# Designing a nanobody against a Veillonellaceae XRE-family regulator

The target is a Veillonellaceae transcriptional regulator with an XRE-family helix-turn-helix domain.

Target sequence (possibly one domain of the protein): MGQHFVDVMKKTRNEKGWTQYRLAKECGLSREMISKLELEMHSPMISTVERICSALGIEIVFKKKS

Starting nanobody, numbered sequentially rather than by an antibody scheme: QVQLVESGGGSVQAGGSLRLSCAASGVSDGLYAMGWFRQAPGKQREFVAAILIRDGKIYYADSVKGRFTITRDNAKNTMYLQMDSLKPEDTAVYYCNARIWISGDNYEKYWGQGTQVTVSS

In silico complex, binder last:
């Protein structure tokens, strides 16, 4: 989950023309936190993922595996 | 074609030192970051250290801070990890990692094959 999320976060941020600083501001997170996430230093908490997705206009969908 | 080749792994006694190298080839102007991860048997791969190419910022995992030092030789496109005061818990396969921008909205991650570090008590 963490690796896929980071790829989507970074791609979407770039599509919007946003810097790490702008994303951090929109999420209420520090720029350092965004940088560390993009480096995969830590797995983000689900609440952190939700805040970033909300700022980027990304919908989180959970699908049950068959 | 991007290639990362690690070297410098081996076996040492606790308290000893090793220096890992990662030689990068085929790297373009889009190099964003280089770093080290490690994975012990049965455990998740974990972050060890990284350097951001553009501004030179360096990050370390808390477990290695003060013992490990990451450096980079731009002329050789080679990154190093100096590992001092090694502990048995540092035993793992160490992977070199590079992140390279491909286009304005995408990047790729590249991994080396890994080098074994074994620290015995």
């Amino acid at each position: 989950m963490g690796q896929h999320f980071v790829d989507v976060m970074k791609k979407t941020r770039n599509e919007k023309g946003w810097t790490q600083y702008r994303l951090a501001k929109e999420c209420g997170l520090s720029r350092e936190m965004i940088s560390k996430l993009e480096l995969e230093m830590h797995s983000p908490m689900i609440s952190t993922v939700e805040r970033i997705c909300s700022a980027l206009g990304i919908e989180i969908v959970f699908k049950k595996k068959s | 074609q991007v290639q990362l080749v690690e070297s410098g792994g081996g076996s040492v006694q606790a308290g000893g030192s090793l220096r890992l190298s990662c030689a990068a080839s085929g790297v373009s102007d889009g190099l964003y970051a280089m770093g080290w991860f490690r994975q012990a048997p049965g455990k998740q791969r974990e972050f060890v250290a990284a350097i951001l190419i553009r501004d030179g910022k360096i990050y370390y995992a808390d477990s290695v801070k003060g013992r490990f030092t990451i450096t980079r030789d731009n002329a050789k496109n080679t990154m190093y990890l100096q590992m001092d005061s090694l502990k048995p818990e540092d035993t793992a396969v160490y992977y070199c990692n590079a992140r390279i921008w491909i286009s304005g909205d995408n990047y790729e991650k590249y991994w080396g094959q890994g080098t074994q570090v074994t620290v015995s008590s």

All structures here are models, so every effect on binding is a prediction, not a measurement.

## Trial 1. What does I100→L do in the binder's CDR3?

The substitution is predicted to be neutral. Neither isoleucine nor leucine keeps steady contact with the target, so rearranging this hydrophobic side chain probably matters little. The starting design remains the baseline, the best design so far, on which each trial builds.

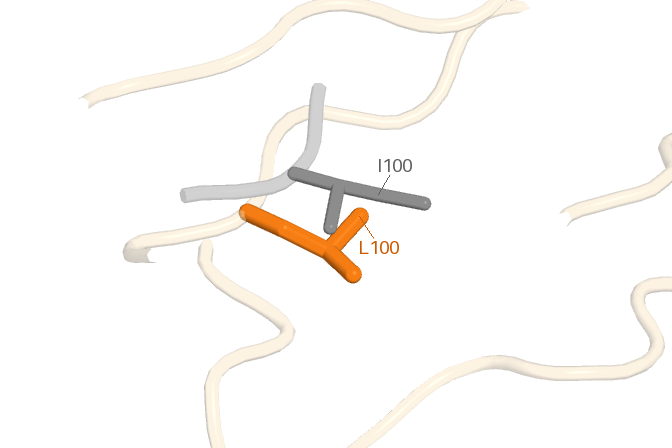
I100→L, with no target residue near enough to draw; close-ups show old side chains in gray, new ones in orange and target residues in blue. Here and below, any dashes link polar atoms that lie close in one sampled model; the text follows the consensus of the predictions, so the two can differ.

## Trial 2. How do R99→S, G104→Y, D105→T and Y107→V in CDR3 affect binding?

Computed binding hardly moves, and the baseline stays. The binder shifts its pose. S99 gives up arginine's salt bridge to target E40 and hydrogen bond to the L39 backbone, while the smaller V107 only grazes target K10. In exchange, Y104 rests against target T19, and T105 hydrogen-bonds to target R13 and N14. The gains and losses may cancel.

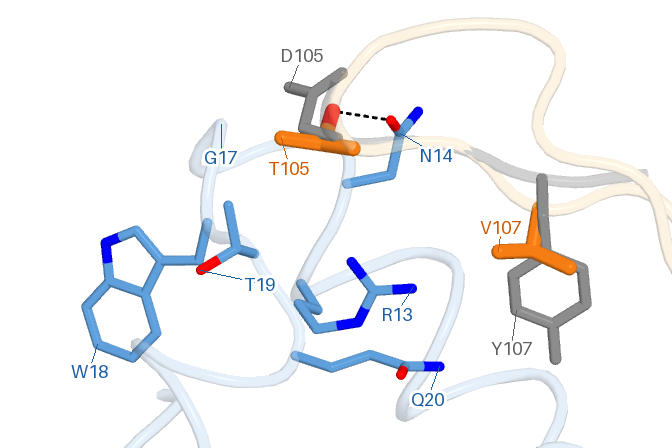
D105→T and Y107→V near target R13, N14, W18 and T19, with the old binder laid onto the new pose.

## Trial 3. What follows from L52→Q in CDR2 with D105→L, Y107→E and K109→Y in CDR3?

This set is predicted to destabilize the complex and is dropped. The variant cannot be placed reliably, so its contacts are unknown. In the baseline, binder L52 lies against target L39, Y107 against target K10, and K109 forms a salt bridge with target E40. Disturbing these together may be too costly, but no one substitution can be blamed.

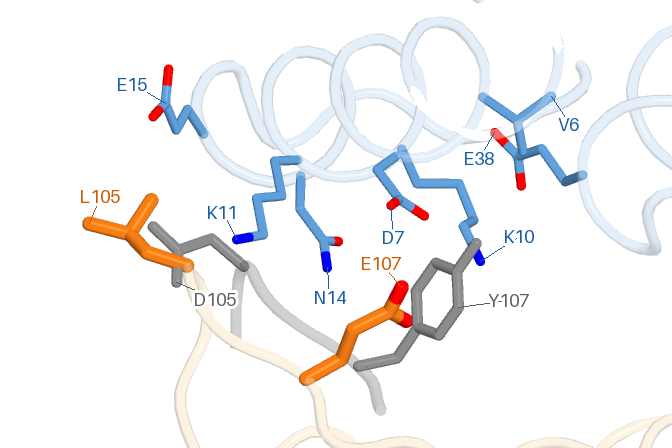
Y107→E and D105→L near target D7, K10, N14 and E38.

## Trial 4. What happens with Y59→R in CDR2?

Computed binding goes down, so tyrosine stays. Its ring lies against target K36, L39 and M41, a surface of largely nonpolar side-chain atoms. Arginine may cover this patch poorly and bring a positive charge near K36, though the variant has no dependable pose in which to check.

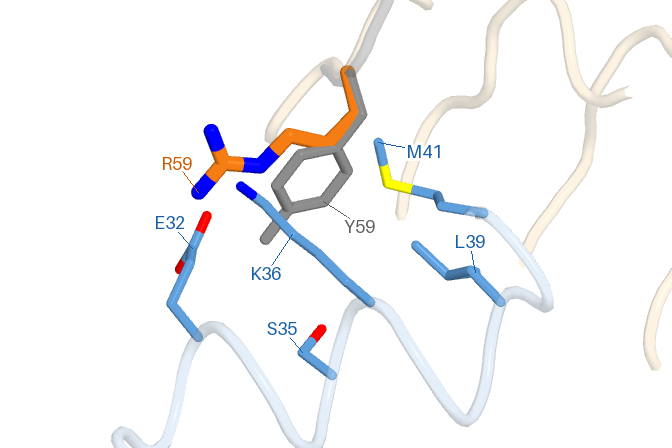
Y59→R near target K36, L39 and M41, with the variant laid onto the earlier design's pose.

## Trial 5. How does L52→V in CDR2 fare with R99→S, Y107→P and K109→N in CDR3?

The combination is predicted to diminish binding and is set aside. Its position on the target is uncertain. Binder R99 and K109 both formed salt bridges with target E40, which neither serine nor asparagine can do. That loss is one possible cause, as are the shorter side chain at 52 and proline's constraint on the loop.

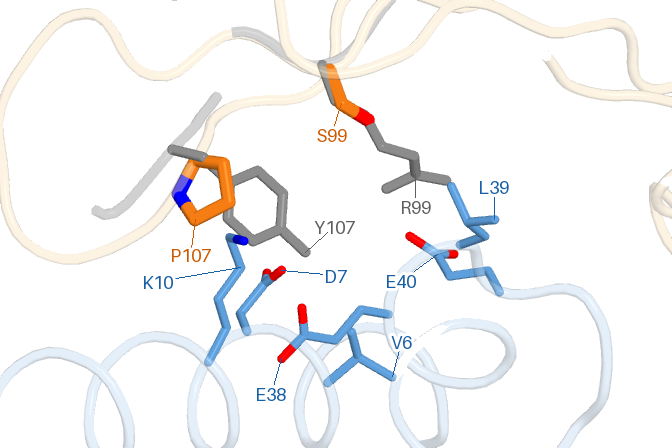
Y107→P and R99→S near target K10, L39 and E40, with the variant laid onto the earlier design's pose.

## Trial 6. What is the effect of A50→M in CDR2?

A50→M is predicted to boost binding and enters the baseline. Alanine made no steady contact, whereas methionine reaches target L39 and M41. A long, flexible, nonpolar side chain plausibly fills space beside this hydrophobic pair. Elsewhere, binder Y32 meets L39 and the D105 backbone hydrogen-bonds to target R13, while binder L52 leaves L39 and Y107 no longer rests on target K10.

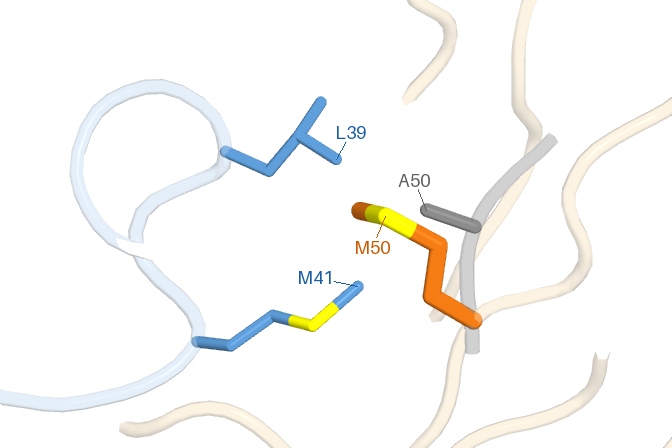
A50→M beside target L39 and M41.

## Trial 7. How does the complex respond to D105→R in CDR3?

Computed binding goes up, and R105 is carried forward. Aspartate lay against target T19 and Q20 and hydrogen-bonded to the Q20 backbone. Arginine instead stretches along target G17, W18 and T19 and bonds to the G17 backbone. Both use their own backbone to hold target R13.

Binder Y32 also gains hydrogen bonds to target Q20 and S35, and L52 returns to target L39, although the binder's N106 loses a bond to target R13 and its K109 a salt bridge to target D7. The benefit may come from a better fit along the target loop rather than from positive charge itself.

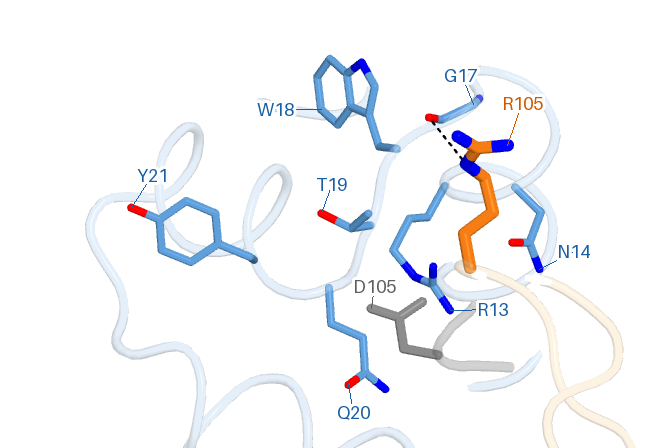
D105→R near target R13, G17, W18, T19 and Q20.

## Trial 8. What does L52→F change in CDR2?

It is predicted to be deleterious, so leucine remains. Phenylalanine touches target M41 as well as L39, and binder Y107 also reaches L39, but binder M50 loses its contact with L39. The bulky ring may crowd a neighbor that already serves this patch well.

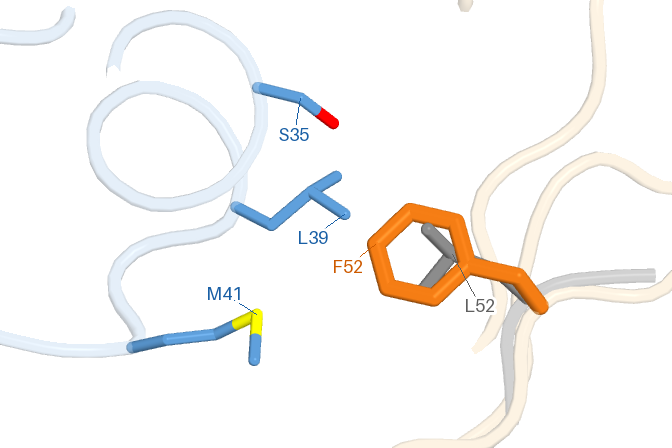
L52→F near target S35, L39 and M41.

## Trial 9. What comes of K109→R in CDR3?

The predicted effect is neutral, and the baseline keeps lysine. Arginine preserves the salt bridge to target E40 and adds one to target D7. Either positive side chain seems to suit this acidic spot, and the extra pairing may bring little because exposed charges are already well solvated by water.

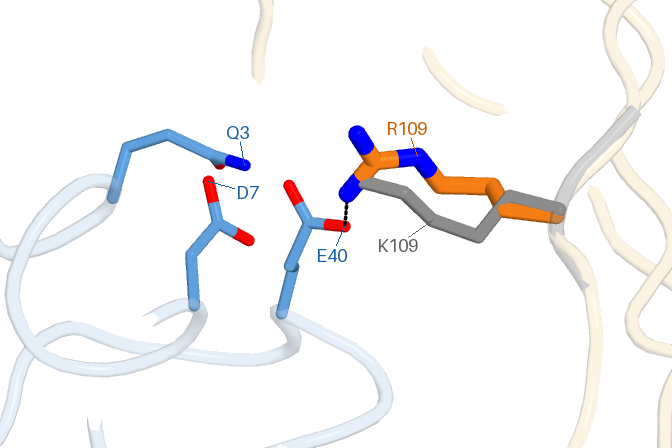
K109→R near target Q3, D7 and E40.

## Trial 10. How does Y32→L in CDR1 affect the complex?

Computed binding goes down sharply, and the substitution is discarded. Tyrosine hydrogen-bonded to target Q20 and S35 and leaned on L39, whereas leucine makes no steady contact. Other links vanish too: binder L52 to target L39, Y59 to target E32, and Y107 to target E38. A new salt bridge from binder K109 to target D7 does not compensate. In this baseline, tyrosine may help seat the neighboring loops.

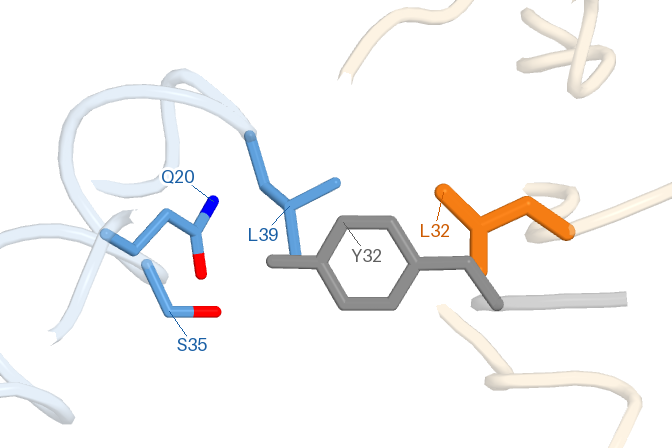
Y32→L near target Q20, S35 and L39.

## Trial 11. What do Y32→H, L52→I, R99→Y and R105→D do across the CDRs?

Together they are predicted to destabilize the complex, and none is kept. Binder H32 lacks tyrosine's hydrogen bonds, and both it and I52 only brush target L39. Y99 still holds L39 but replaces the salt bridge to target E40 with a hydrogen bond. D105 returns to target T19 and Q20, undoing trial 7. Several of these changes could contribute.

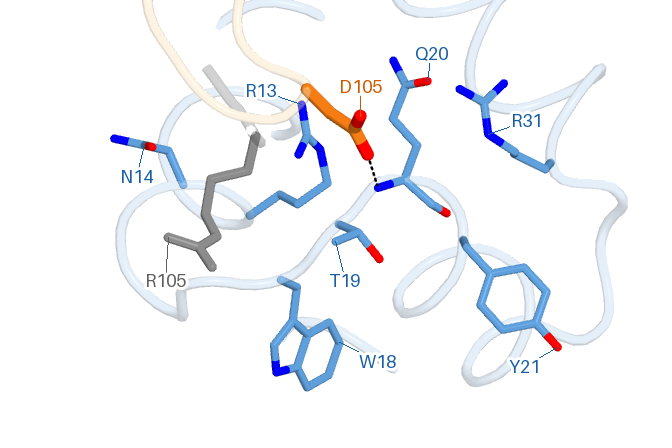
R105→D near target R13, W18, T19 and Q20.

## Trial 12. What about M50→W and Y59→Q in CDR2 with R99→H and R105→W in CDR3?

This set is predicted to diminish binding greatly, leaving the baseline in place. No trustworthy pose emerges. Tryptophan may be too bulky where binder M50 met target L39 and M41, and glutamine removes the ring that covered target K36 and M41. The separate effects, including those at 99 and 105, cannot be untangled.

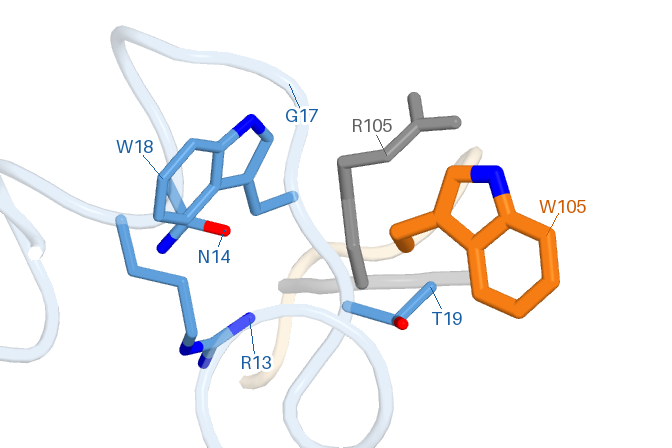
R105→W near target R13, G17, W18 and T19, with the variant laid onto the earlier design's pose.

## Trial 13. What is the effect of Y32→F in CDR1?

Computed binding goes down, and tyrosine is retained. Phenylalanine keeps the ring against target L39 but has no hydroxyl for target Q20 and S35. As with leucine, binder L52 loses target L39 and Y59 loses its bond to target E32. The drop is smaller than in trial 10, suggesting that both ring and hydroxyl contribute in this baseline.

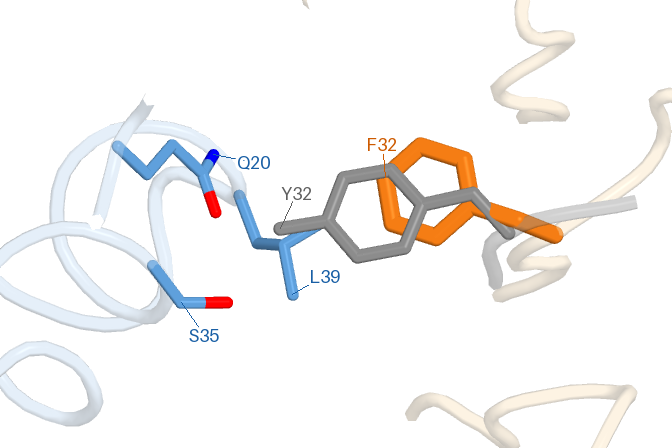
Y32→F near target Q20, S35 and L39.

## Trial 14. How do A33→I, Y59→W, N106→D and Y107→F act across the CDRs?

The group is predicted to be deleterious and is not adopted. Binder I33 gains firmer contact with target L39, and D106 forms a salt bridge with target K10. However, W59 keeps target M41 while losing E32 and K36, and F107 cannot make tyrosine's hydrogen bonds to target E38. Binder Y32 also loses its bonds to target Q20 and S35. The lost polar contacts may outweigh the gains.

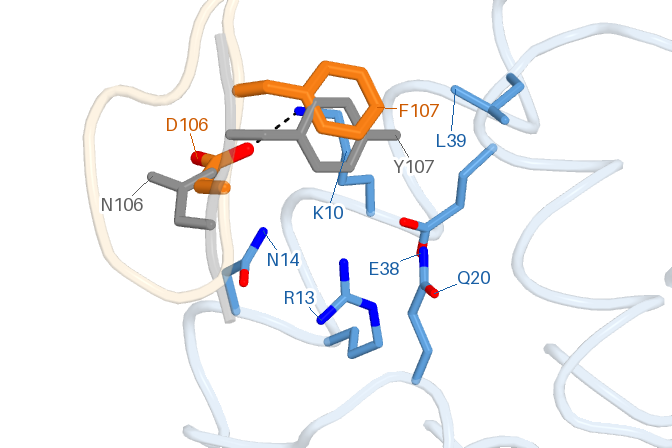
Y107→F and N106→D near target K10, N14, E38 and L39.

## Trial 15. What results from Y59→W in CDR2 with R99→M, G104→F and K109→L in CDR3?

They are predicted to destabilize the complex severely, so the baseline stands. The new contacts are too uncertain to read. As in trial 5, both positive partners of target E40 are removed, here for nonpolar residues that could leave its charge unpaired. The larger side chains at binder positions 59 and 104 may also interfere.

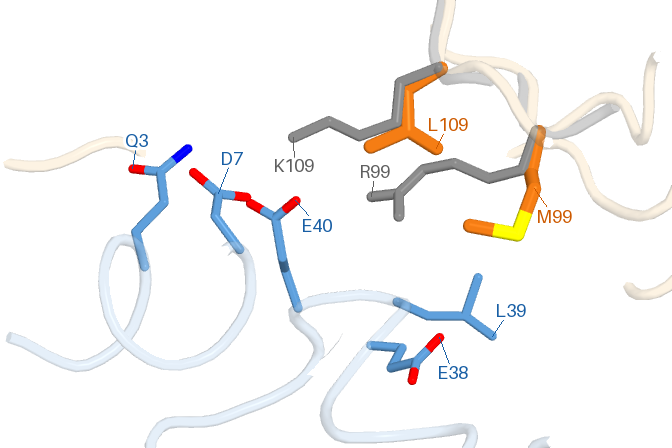
R99→M and K109→L near target D7, L39 and E40, with the variant laid onto the earlier design's pose.

## Trial 16. What do R99→H, R105→T, N106→Y and K109→R do in CDR3?

The combination is predicted to be beneficial and becomes the baseline. Binder H99 still touches target L39 but gives up arginine's polar contacts. R109 covers target E40 and also reaches D7 and Q3, despite lying near the like-charged K10. T105 keeps the backbone bond to target R13 and exchanges the bond to G17 for one to N14. Y106 trades hydrogen bonds for ring contact with target K10 and N14.

Binder Y107 gains a bond to target Q20 while losing one to the E38 backbone, and both it and binder A33 settle against target L39. The loop may fit better as a whole. No single substitution earns the credit, and K109→R alone was neutral.

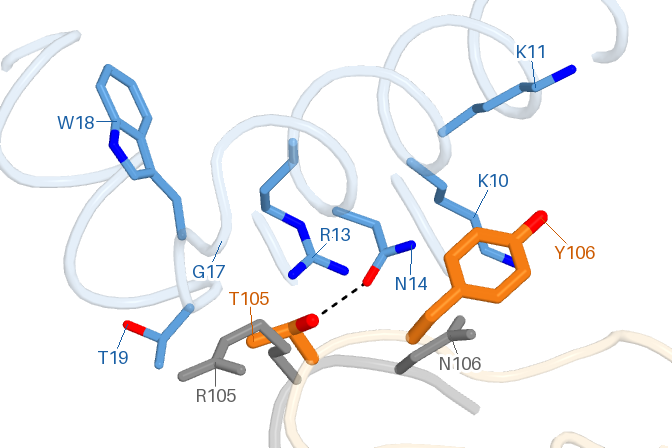
R105→T and N106→Y near target K10, R13, N14 and W18.

## Trial 17. What does Y32→I do in CDR1?

Computed binding stays about level, and the baseline keeps tyrosine. Isoleucine loses the contacts with target Q20, S35 and L39, while binder T105 gains hydrogen bonds to target R13, N14 and W18. The remodeled CDR3 may make Y32 less important than in trials 10 and 13. Isoleucine was not tried in that earlier baseline, however, so the explanation is tentative.

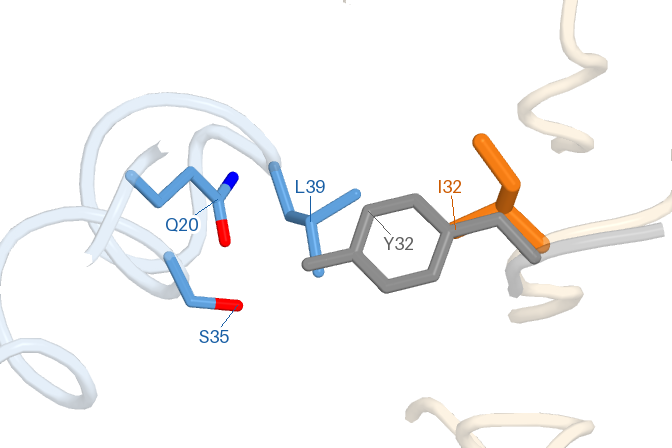
Y32→I near target Q20, S35 and L39.

## The resulting design

The best design comes from trial 16 and differs from the start by A50→M, R99→H, D105→T, N106→Y and K109→R. It is predicted to bind far better than the start, with a confidently modeled interface.

Final sequence: QVQLVESGGGSVQAGGSLRLSCAASGVSDGLYAMGWFRQAPGKQREFVAMILIRDGKIYYADSVKGRFTITRDNAKNTMYLQMDSLKPEDTAVYYCNAHIWISGTYYERYWGQGTQVTVSS

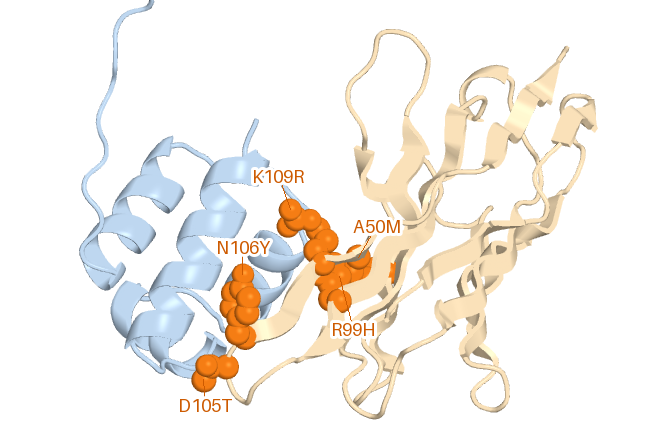
The whole final complex, with the target in pale blue, the binder in pale orange and side chains that differ from the start as orange spheres.

## What this target wants from a binder

The predictions favor well-fitted nonpolar cover for target L39 and M41. Flexible M50 reaches both, binder Y32, A33, H99 and Y107 surround L39, and the untested framework residues F47 and F37 meet target M41 and E40, respectively. Leucine is preferred to the bulkier phenylalanine at binder position 52.

Tyrosines suit the surrounding surface, offering a ring and a hydroxyl. Binder Y59 covers target K36 and M41 and bonds to E32, while Y107 lies against target K10 and bonds to Q20 and E38. Binder Y32 links target Q20 and S35, though its importance appears to depend on CDR3.

Along target K10 to W18, the favored arrangement is a backbone bond from binder position 105 to target R13, with threonine there and tyrosine at 106, a pair that arrived alongside other substitutions. Near target D7 and E40, the predictions favor lysine or arginine at binder position 109.

They argue against replacing binder Y59 or removing both positive partners of target E40, although most of that evidence comes from combined substitutions. Added bulk or an extra salt bridge does not by itself raise computed binding.